User: The target is a DUF1684 domain-containing protein from Actinomycetes, with this sequence: MRSRSACCIDAFPYDPAWVLEAAYTPVPGARRVAFEHIRDSGGTRVLVVPGDISLAVDGRDYTLSAFDDDGTLLLVFGDPTNGDSTYGAGRFLFVERTAGEGRVLLDFNRAFVPPCGFSDQYNCPMPPRQNRFHLPVEAGEKRPVFRGGFLAQH
The binder to be improved is a 78-residue minibinder, starting from: DRLRRRFEEMERRKAEAKEVYKFLKDNPDYVAVVGSDGKLYLKKKNPKNTERILKLLWRHFKKVHNIYETLRTKLQKQ

A model of the two together, with the target as the first chain:
């Protein structure tokens, strides 16, 4: 039996190239940012973004918005794999933040399918434009294959 | 092998959580609650507490996922 049986966790092979350092710049008073949500038909909800995450990927600069989820940063991101090898509405990545300005680690091998990829009872934030990468992020969880339901929807 | 056994247990728990989410998609009258033993139990929806239960389930999923990923990373370094 595979360690990732039929209803379990399928992921890209671990790739150390997708363990990236980024600069974290706190925003005094935190930024309140509107995020589109998958079940709001173009509507947005305001989330708290405590600081900016900046890095270069394949020669392009990104400034990412990760919001606070009970004291941990949650990055909602997209890339060209979405809807192909990965969930169509993007993926989640937790980012451990340090106090104040500094460096944070973005280990995309830890990226995962959000709960709305499995359940209609959740209304997940979608990746804002600034969180959409131009190249395939071939690390982290892939789309699980189940009988019915999940595969047909995404 | 102690590390591998811990990882396999957490992989099973994360897979179980994903199975529960799939069941809830197929059975919209139900939600899942986390028992004191850490296991997931299916309950019929009660409108008075559904939002709270979904938040608690999300917290549980985050905990399981983070432990799973920590162990997976340790195994990759072996």
């Amino acid at each position: 039996m595979r360690s990732r049986s039929a209803c379990c966790i399928d992921a890209f092979p671990y790739d150390p190239a997708w363990v990236l350092e980024a600069a974290y710049t706190p925003v005094p008073g935190a930024r309140r940012v509107a995020f589109e949500h998958i079940r709001d038909s173009g509507g947005t909800r305001v989330l708290v973004v405590p600081g900016d995450i900046s890095l270069a990927v394949d020669g392009r600069d990104y400034t990412l918005s990760a919001f606070d989820d009970d004291g941990t940063l949650l990055l909602v991101f997209g890339d060209p794999t979405n809807g192909d090898s990965t969930y169509g509405a993007g993926r989640f990545l937790f980012v451990e933040r340090t106090a104040g300005e500094g460096r944070v680690l973005l280990d995309f091998n830890r990226a995962f399918v959000p709960p709305c990829g499995f359940s209609d009872q959740y209304n997940c934030p979608m990746p804002p434009r600034q969180n959409r990468f131009h190249l395939p992020v071939e690390a982290g969880e892939k789309r699980p294959v189940f009988r019915g339901g999940f595969l047909a929807q995404h | 092998d102690r590390l591998r056994r811990r990882f396999e247990e957490m992989e099973r728990r994360k897979a179980e959580a994903k199975e529960v989410y799939k069941f809830l998609k197929d059975n919209p009258d139900y939600v899942a609650v986390v028992g004191s033993d850490g296991k997931l139990y299916l309950k019929k929806k009660n409108p008075k507490n559904t939002e709270r239960i979904l938040k608690l389930l999300w917290r549980h999923f985050k905990k399981v996922h983070n432990i799973y990923e920590t162990l997976r990373t340790k195994l990759q370094k072996q």
Where does it sit on the target?

Expert: Two binder helices lie across a largely aromatic face of the target. In helix 2, Trp58 rests among the target's Phe92, Phe94, Phe112 and Pro115 and hydrogen-bonds to Asp69, while Arg59 and Lys62 form salt bridges with Asp70 and Asp69. In helix 1, Tyr21 covers Pro115, Phe118 and Tyr122, and Lys14 and Lys18 pair with Glu141. Each mutant is compared with the current lead and replaces it only if predicted to be better. The structures and outcomes here are all computed, and no experiment has checked any of them.

User: Take L54R with F61Y, both in helix 2. Leu54 touches the target's Gln121 and Tyr122, and Phe61 touches Phe112. Summarise the binding consequence for the target.

Expert: Enhanced binding is predicted, by a plain margin, so both mutations carry forward. Arg54 keeps its neighbours and adds a side-chain hydrogen bond to Gln121. Tyr61 stays on Phe112 and reaches Phe118. A polar side chain probably suits Gln121 better than leucine does, but the two mutations aren't separated.

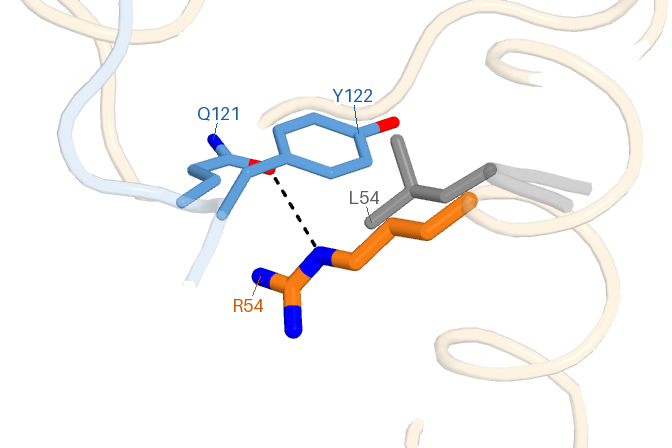
Close-up of L54R near the target's Gln121 and Tyr122, with the old side chain in gray, the new one in orange and the target's residues in blue. The close-ups each come from a single predicted structure, whose polar contacts are dashed; only those that persist from model to model count as bonds in the text.

User: Next, Y21F in helix 1 with N66I in helix 2. Tyr21 lies on the target's Pro115, Phe118, Ser119 and Tyr122; Asn66 only grazes Arg110. What consequence does the pair have for binding?

Expert: Essentially none is predicted, and the current lead stays. Phe21 keeps all four of Tyr21's neighbours, and Ile66 now rests on Phe94. The ring at 21 seems to matter more than its hydroxyl, since the contacts survive without it.

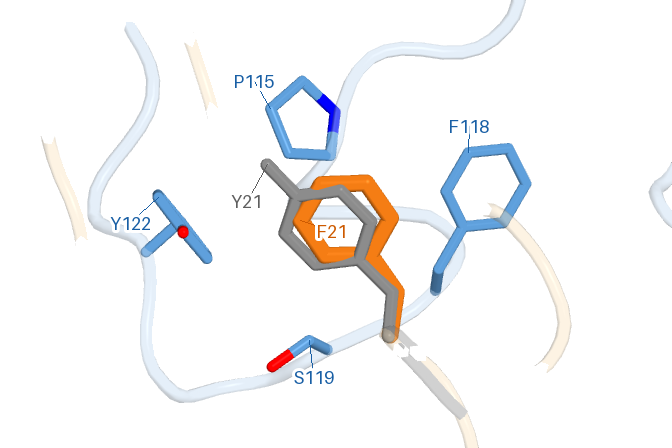
Close-up of Y21F beside the target's Pro115, Phe118, Ser119 and Tyr122.

User: Now E8M with V20N, both in helix 1. Glu8 forms a salt bridge with the target's Arg2, and Val20 sits against Phe150. Judge this mutant: does binding drop?

Expert: Yes, it is predicted to drop a long way, so neither mutation is kept. Met8 and Asn20 both lack a steady contact with the target, and nearby Phe23 loses Phe150 too. Methionine can't pair with Arg2's charge, and polar asparagine is a poor match for Phe150; either could contribute.

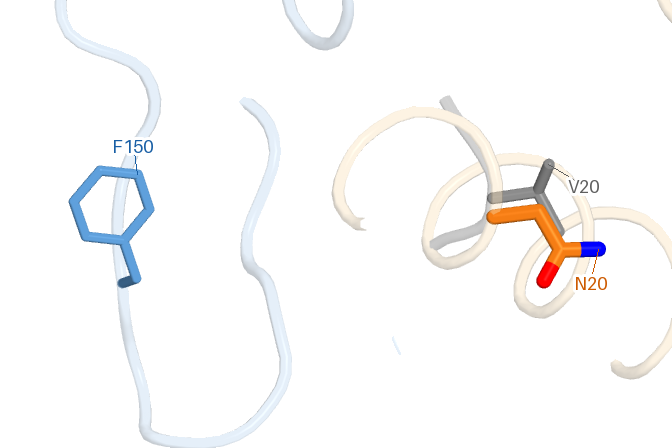
Close-up of V20N near the target's Phe150.

User: What about K22V in helix 1 with K62Y in helix 2? Lys22 lies on the target's Phe146 and has a backbone hydrogen bond with Phe118. Lys62 bridges to Asp69 and touches Phe94. Would this mutant bind less well than the current lead?

Expert: Yes, far less well, by prediction, and the lead is unchanged. The model no longer places the binder with confidence, so there are no new contacts to read. Both mutations remove a positive charge, and the one at 62 had an acidic partner in Asp69, which may be part of the cost.

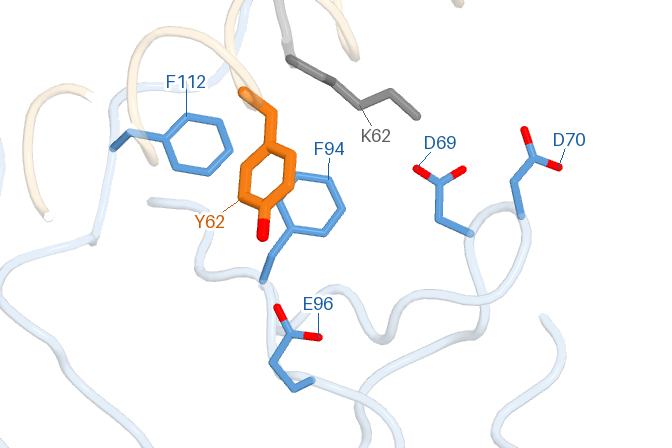
Close-up of K62Y near the target's Asp69, Asp70, Phe94, Glu96 and Phe112.

User: Consider Y30E, in the binder's first strand, with E69D in helix 2. Tyr30 makes a backbone hydrogen bond to the target's Gln121. Glu69 does the same to Arg110 and lies against it, but sits close to Glu141, a like charge. I was wondering whether this makes a weaker binder.

Expert: Yes, a much weaker one is expected, and the current lead stands. The binding pose becomes too uncertain to interpret. E69D keeps the negative charge near Glu141 on a shorter side chain, so it offers no relief there, but the loss can't be assigned to either mutation.

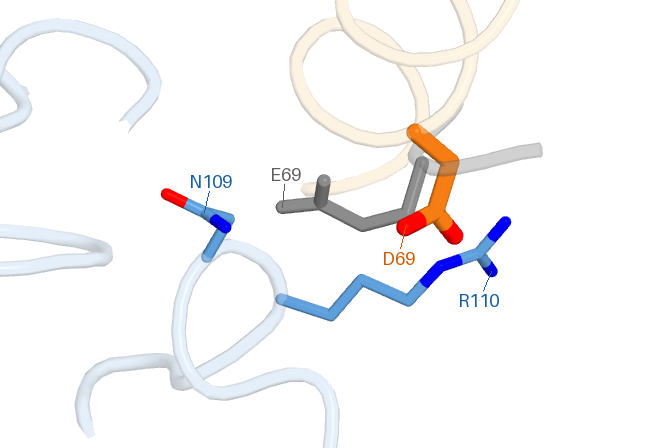
Close-up of E69D near the target's Asn109 and Arg110.

User: E69D again, this time with E19K in helix 1. Glu19 touches the target's Phe146 and Phe150, and its side chain hydrogen-bonds to the backbone of Arg147. What's the binding outcome?

Expert: A large reduction is predicted, and neither mutation is adopted. Again the model can't settle on a pose. E19K puts a positive charge near Arg147, which is also positive, so repulsion is a plausible factor. E69D has now been in two poor pairs, though never alone.

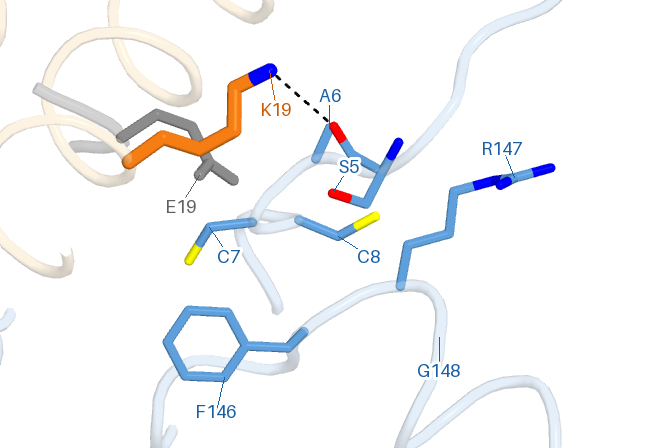
Close-up of E19K near the target's Ser5, Ala6, Cys7, Cys8, Phe146, Arg147 and Gly148.

User: Back to position 21: Y21H, with Y68L in helix 2. Tyr21 still covers the target's Pro115, Phe118, Ser119 and Tyr122, and Tyr68 rests on Ile9. Summarise the binding consequence.

Expert: Strongly reduced binding is predicted, so the lead remains as it was. No dependable arrangement of the complex emerges. Phenylalanine was tolerated at 21, so a smaller, more polar ring may be what fails among these target residues. Y68L could also contribute.

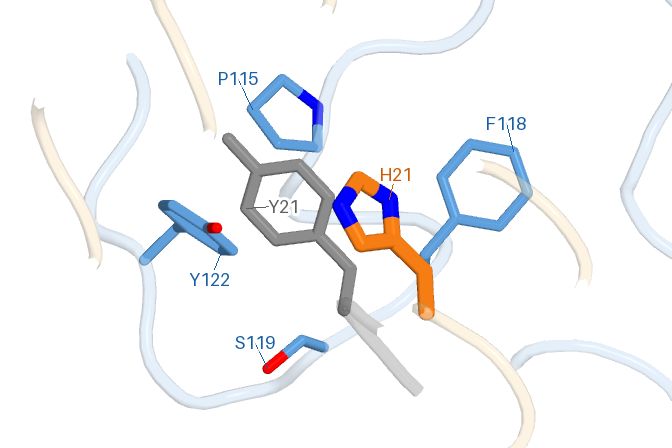
Close-up of Y21H near the target's Pro115, Phe118, Ser119 and Tyr122.

User: And L24I in helix 1 with K62L in helix 2? Leu24 makes a backbone hydrogen bond to the target's Gln121; Lys62 has its salt bridge with Asp69 and its contact with Phe94. What consequence do they have for binding?

Expert: Binding becomes much weaker in the prediction, and both mutations are dropped. The modelled pose is unreliable here too. Leucine, like tyrosine before it, can't answer Asp69's charge, so losing Lys62 is a reasonable suspect, though not an isolated one.

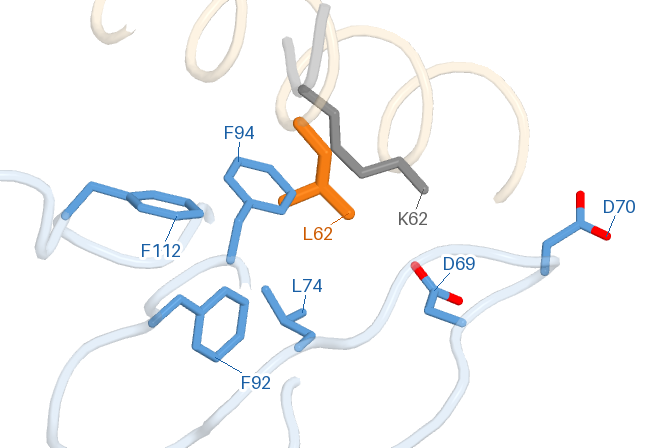
Close-up of K62L near the target's Asp69, Asp70, Leu74, Phe92, Phe94 and Phe112.

User: Then H65T with E69W, one helical turn apart in helix 2. His65 touches the target's Phe94 and Phe112 and hydrogen-bonds to the backbone of Arg110. Glu69 lies on Arg110, still close to Glu141. Does binding drop?

Expert: No, it is predicted to climb by a large margin, and both mutations join the lead. Thr65 keeps only Phe112. Trp69 spreads over Ala11, Arg110 and Glu141, and its side chain hydrogen-bonds to Arg110's backbone. Trading a negative charge near Glu141 for a broad aromatic surface probably helps, but H65T came along with it.

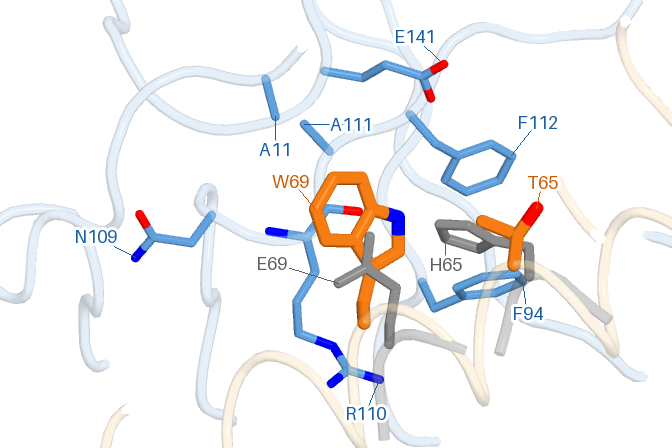
Close-up of E69W and H65T near the target's Ala11, Phe94, Asn109, Arg110, Ala111, Phe112 and Glu141.

User: With that lead, try K14R and A15M in helix 1. Lys14 touches the target's Ile9 and bridges to Glu141; Ala15 touches Cys8. Would this mutant bind less well than the current lead?

Expert: No, about as well, according to the model, so the lead doesn't change. Arg14 keeps both of the lysine's contacts, as expected when one positive charge replaces another. Met15 shifts to Ile9 without a predicted benefit.

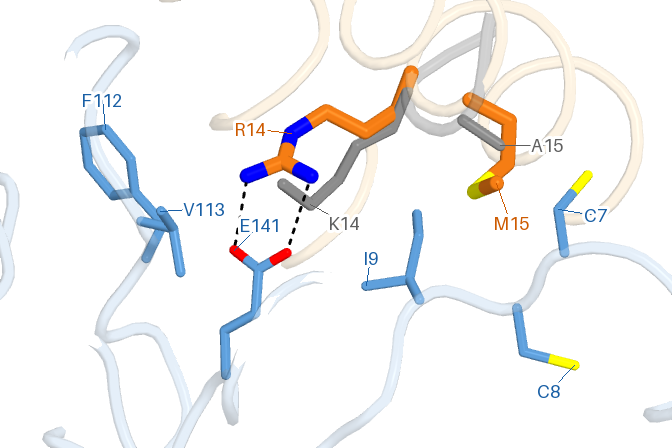
Close-up of K14R and A15M near the target's Cys7, Cys8, Ile9, Phe112, Val113 and Glu141.

User: E11A in helix 1 with Y61F in helix 2: Glu11 only brushes the target's Ser5 and Ile9. Tyr61 now lies on Phe112, Pro115 and Phe118, with a side-chain hydrogen bond to Val113's backbone. Is this a weaker binder?

Expert: Not weaker, just equivalent, as far as the prediction can tell; the lead is retained. Phe61 loses the hydrogen bond but keeps all three hydrophobic neighbours, so the ring seems to do most of the work. Ala11 makes only glancing contact, with Cys7 and Ile9.

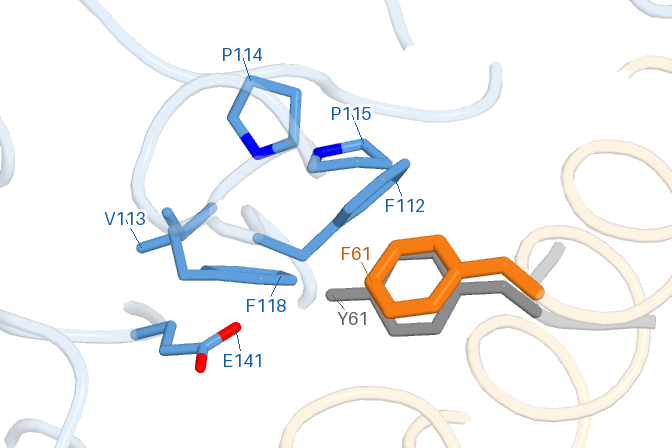
Close-up of Y61F near the target's Phe112, Val113, Pro114, Pro115, Phe118 and Glu141.

User: K14R returns, paired with L24Q, also in helix 1. Lys14 has Ile9 and Glu141 on the target, and Leu24 its backbone hydrogen bond to Gln121. What's the binding outcome?

Expert: A plain reduction is predicted, and the lead holds. The contacts don't explain it: Arg14 matches the lysine, while Gln24 keeps the backbone bond and adds one to Tyr122. Since K14R cost nothing in its earlier pair, L24Q is the likelier culprit.

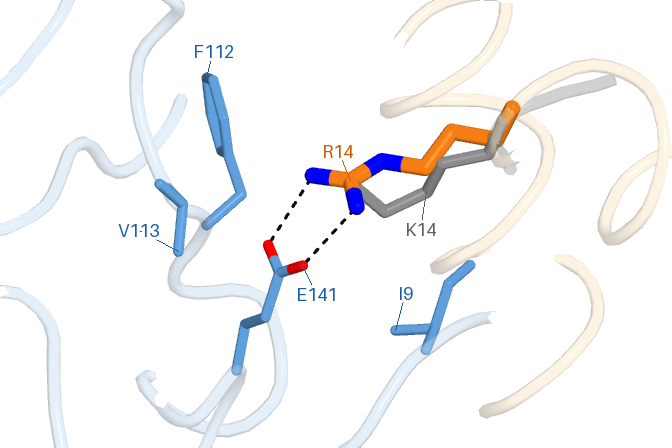
Close-up of K14R near the target's Ile9, Phe112, Val113 and Glu141.

User: Now K25H in helix 1 with R54E in helix 2. Lys25 touches the target's Ser119; Arg54 touches Gln121 and Tyr122 and hydrogen-bonds to Gln121. Summarise the binding consequence.

Expert: Enhanced binding is predicted, a plain gain, and both mutations are carried forward. His25 touches Ser119 and Asp120 and hydrogen-bonds to Asp120's side chain and backbone. Glu54 keeps only Tyr122. The new bonds to Asp120 are the likeliest source of the gain, though the pair wasn't split.

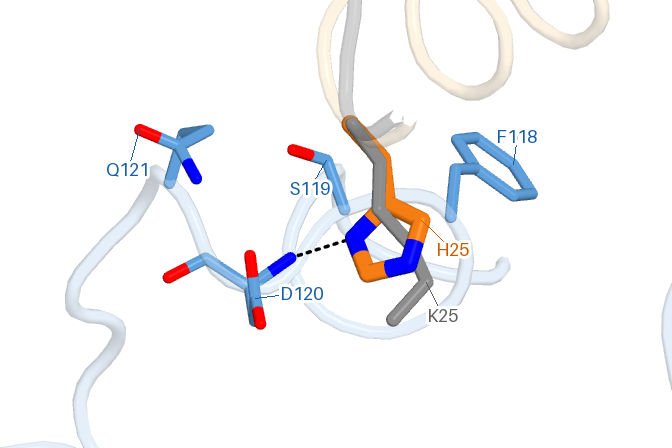
Close-up of K25H near the target's Phe118, Ser119, Asp120 and Gln121.

User: A15E in helix 1 with N66I in helix 2? Ala15 barely meets the target's Cys7 and Ile9. Asn66 now touches Phe94 and hydrogen-bonds to Arg110 through both backbone and side chain. What consequence for binding?

Expert: Binding becomes weaker in the prediction, by a plain step, and the lead is kept. Glu15 gains a salt bridge with Arg147, but Ile66 keeps only Phe94, and Trp69 and Thr70 also lose hydrogen bonds to Arg110. Isoleucine's side chain can't hydrogen-bond, which now matters more than when Asn66 merely grazed Arg110.

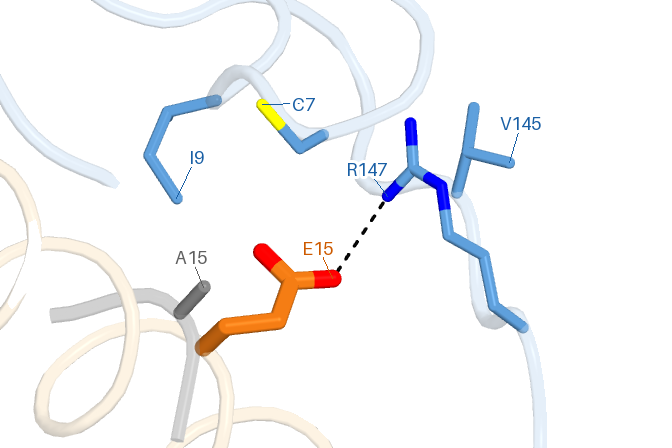
Close-up of A15E near the target's Cys7, Ile9, Val145 and Arg147.

User: L24I again, with K77M near the end of helix 2. Leu24 lightly touches the target's Ser119, Gln121 and Tyr122, and Lys77 lightly touches Tyr14. Does binding drop?

Expert: No, it is predicted to hold steady, and the current lead stays in place. Ile24 settles on Gln121 and Met77 on Tyr14, both modest changes at the edge. L24I looks harmless here, which deepens the suspicion that K62L did the damage in their earlier pairing.

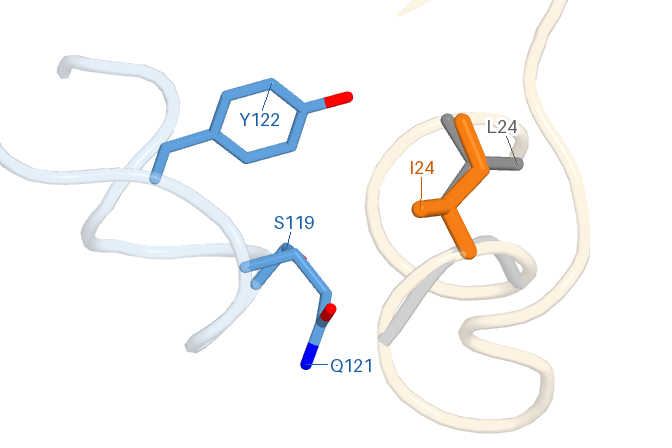
Close-up of L24I near the target's Ser119, Gln121 and Tyr122.

User: Finally for position 22, K22V again, with E54K in helix 2. Lys22 lies on the target's Phe146, and Glu54 on Tyr122. Would this mutant bind less well than the current lead?

Expert: Yes, far less well, the model suggests, so neither mutation is taken up. Val22 touches Phe118 and Phe146, and Lys54 adds a hydrogen bond to Gln121's backbone, so the local contacts don't explain the fall. Nearby, Lys18 loses Phe146 and its hydrogen bond to Val145's backbone, which may be part of it.

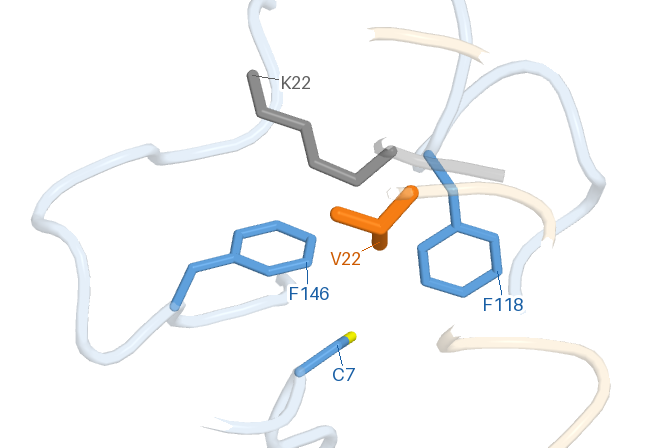
Close-up of K22V near the target's Cys7, Phe118 and Phe146.

User: Which design comes out on top?

Expert: The lead carrying K25H, L54E, F61Y, H65T and E69W, predicted to bind far better than the start. Its sequence is: DRLRRRFEEMERRKAEAKEVYKFLHDNPDYVAVVGSDGKLYLKKKNPKNTERIEKLLWRHYKKVTNIYWTLRTKLQKQ

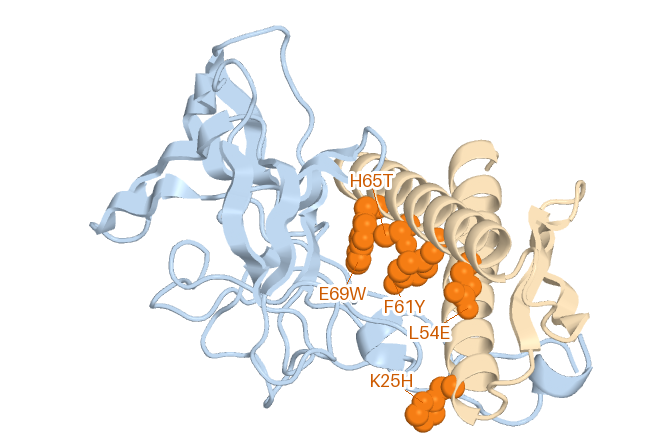
The whole final complex, with the target in pale blue, the binder in pale orange and the side chains that differ from the start as orange spheres.

User: So what does this target want from a binder?

Expert: The predictions favor aromatic rings over its hydrophobic face: Trp58 among Phe92, Phe112 and Pro115, Tyr or Phe at 61, and Tyr or Phe at 21, where histidine sat in a failed pair. They favor a broad aromatic at 69, by Arg110 and Glu141; aspartate there appeared only in poor mutants.

Charge should answer charge. Lys62 faces Asp69, and both uncharged replacements came in mutants that fell badly. Position 14 wants a positive charge for Glu141, and Lys or Arg serves. His25 suits Asp120. Glu19 is best kept, away from any positive charge near Arg147. Lys22 also looks worth keeping, since valine failed in both its pairs, for reasons the contacts leave unclear.

Asn66 earns its place once it bonds to Arg110. Position 54, beside Tyr122, accepted Arg and then Glu in improved mutants, so its best side chain remains open. Position 24 tolerates Leu or Ile, with Gln doubtful. Avoid polar side chains against Phe150, as V20N suggests. Most mutations were tried in pairs, so these are leanings to test one at a time.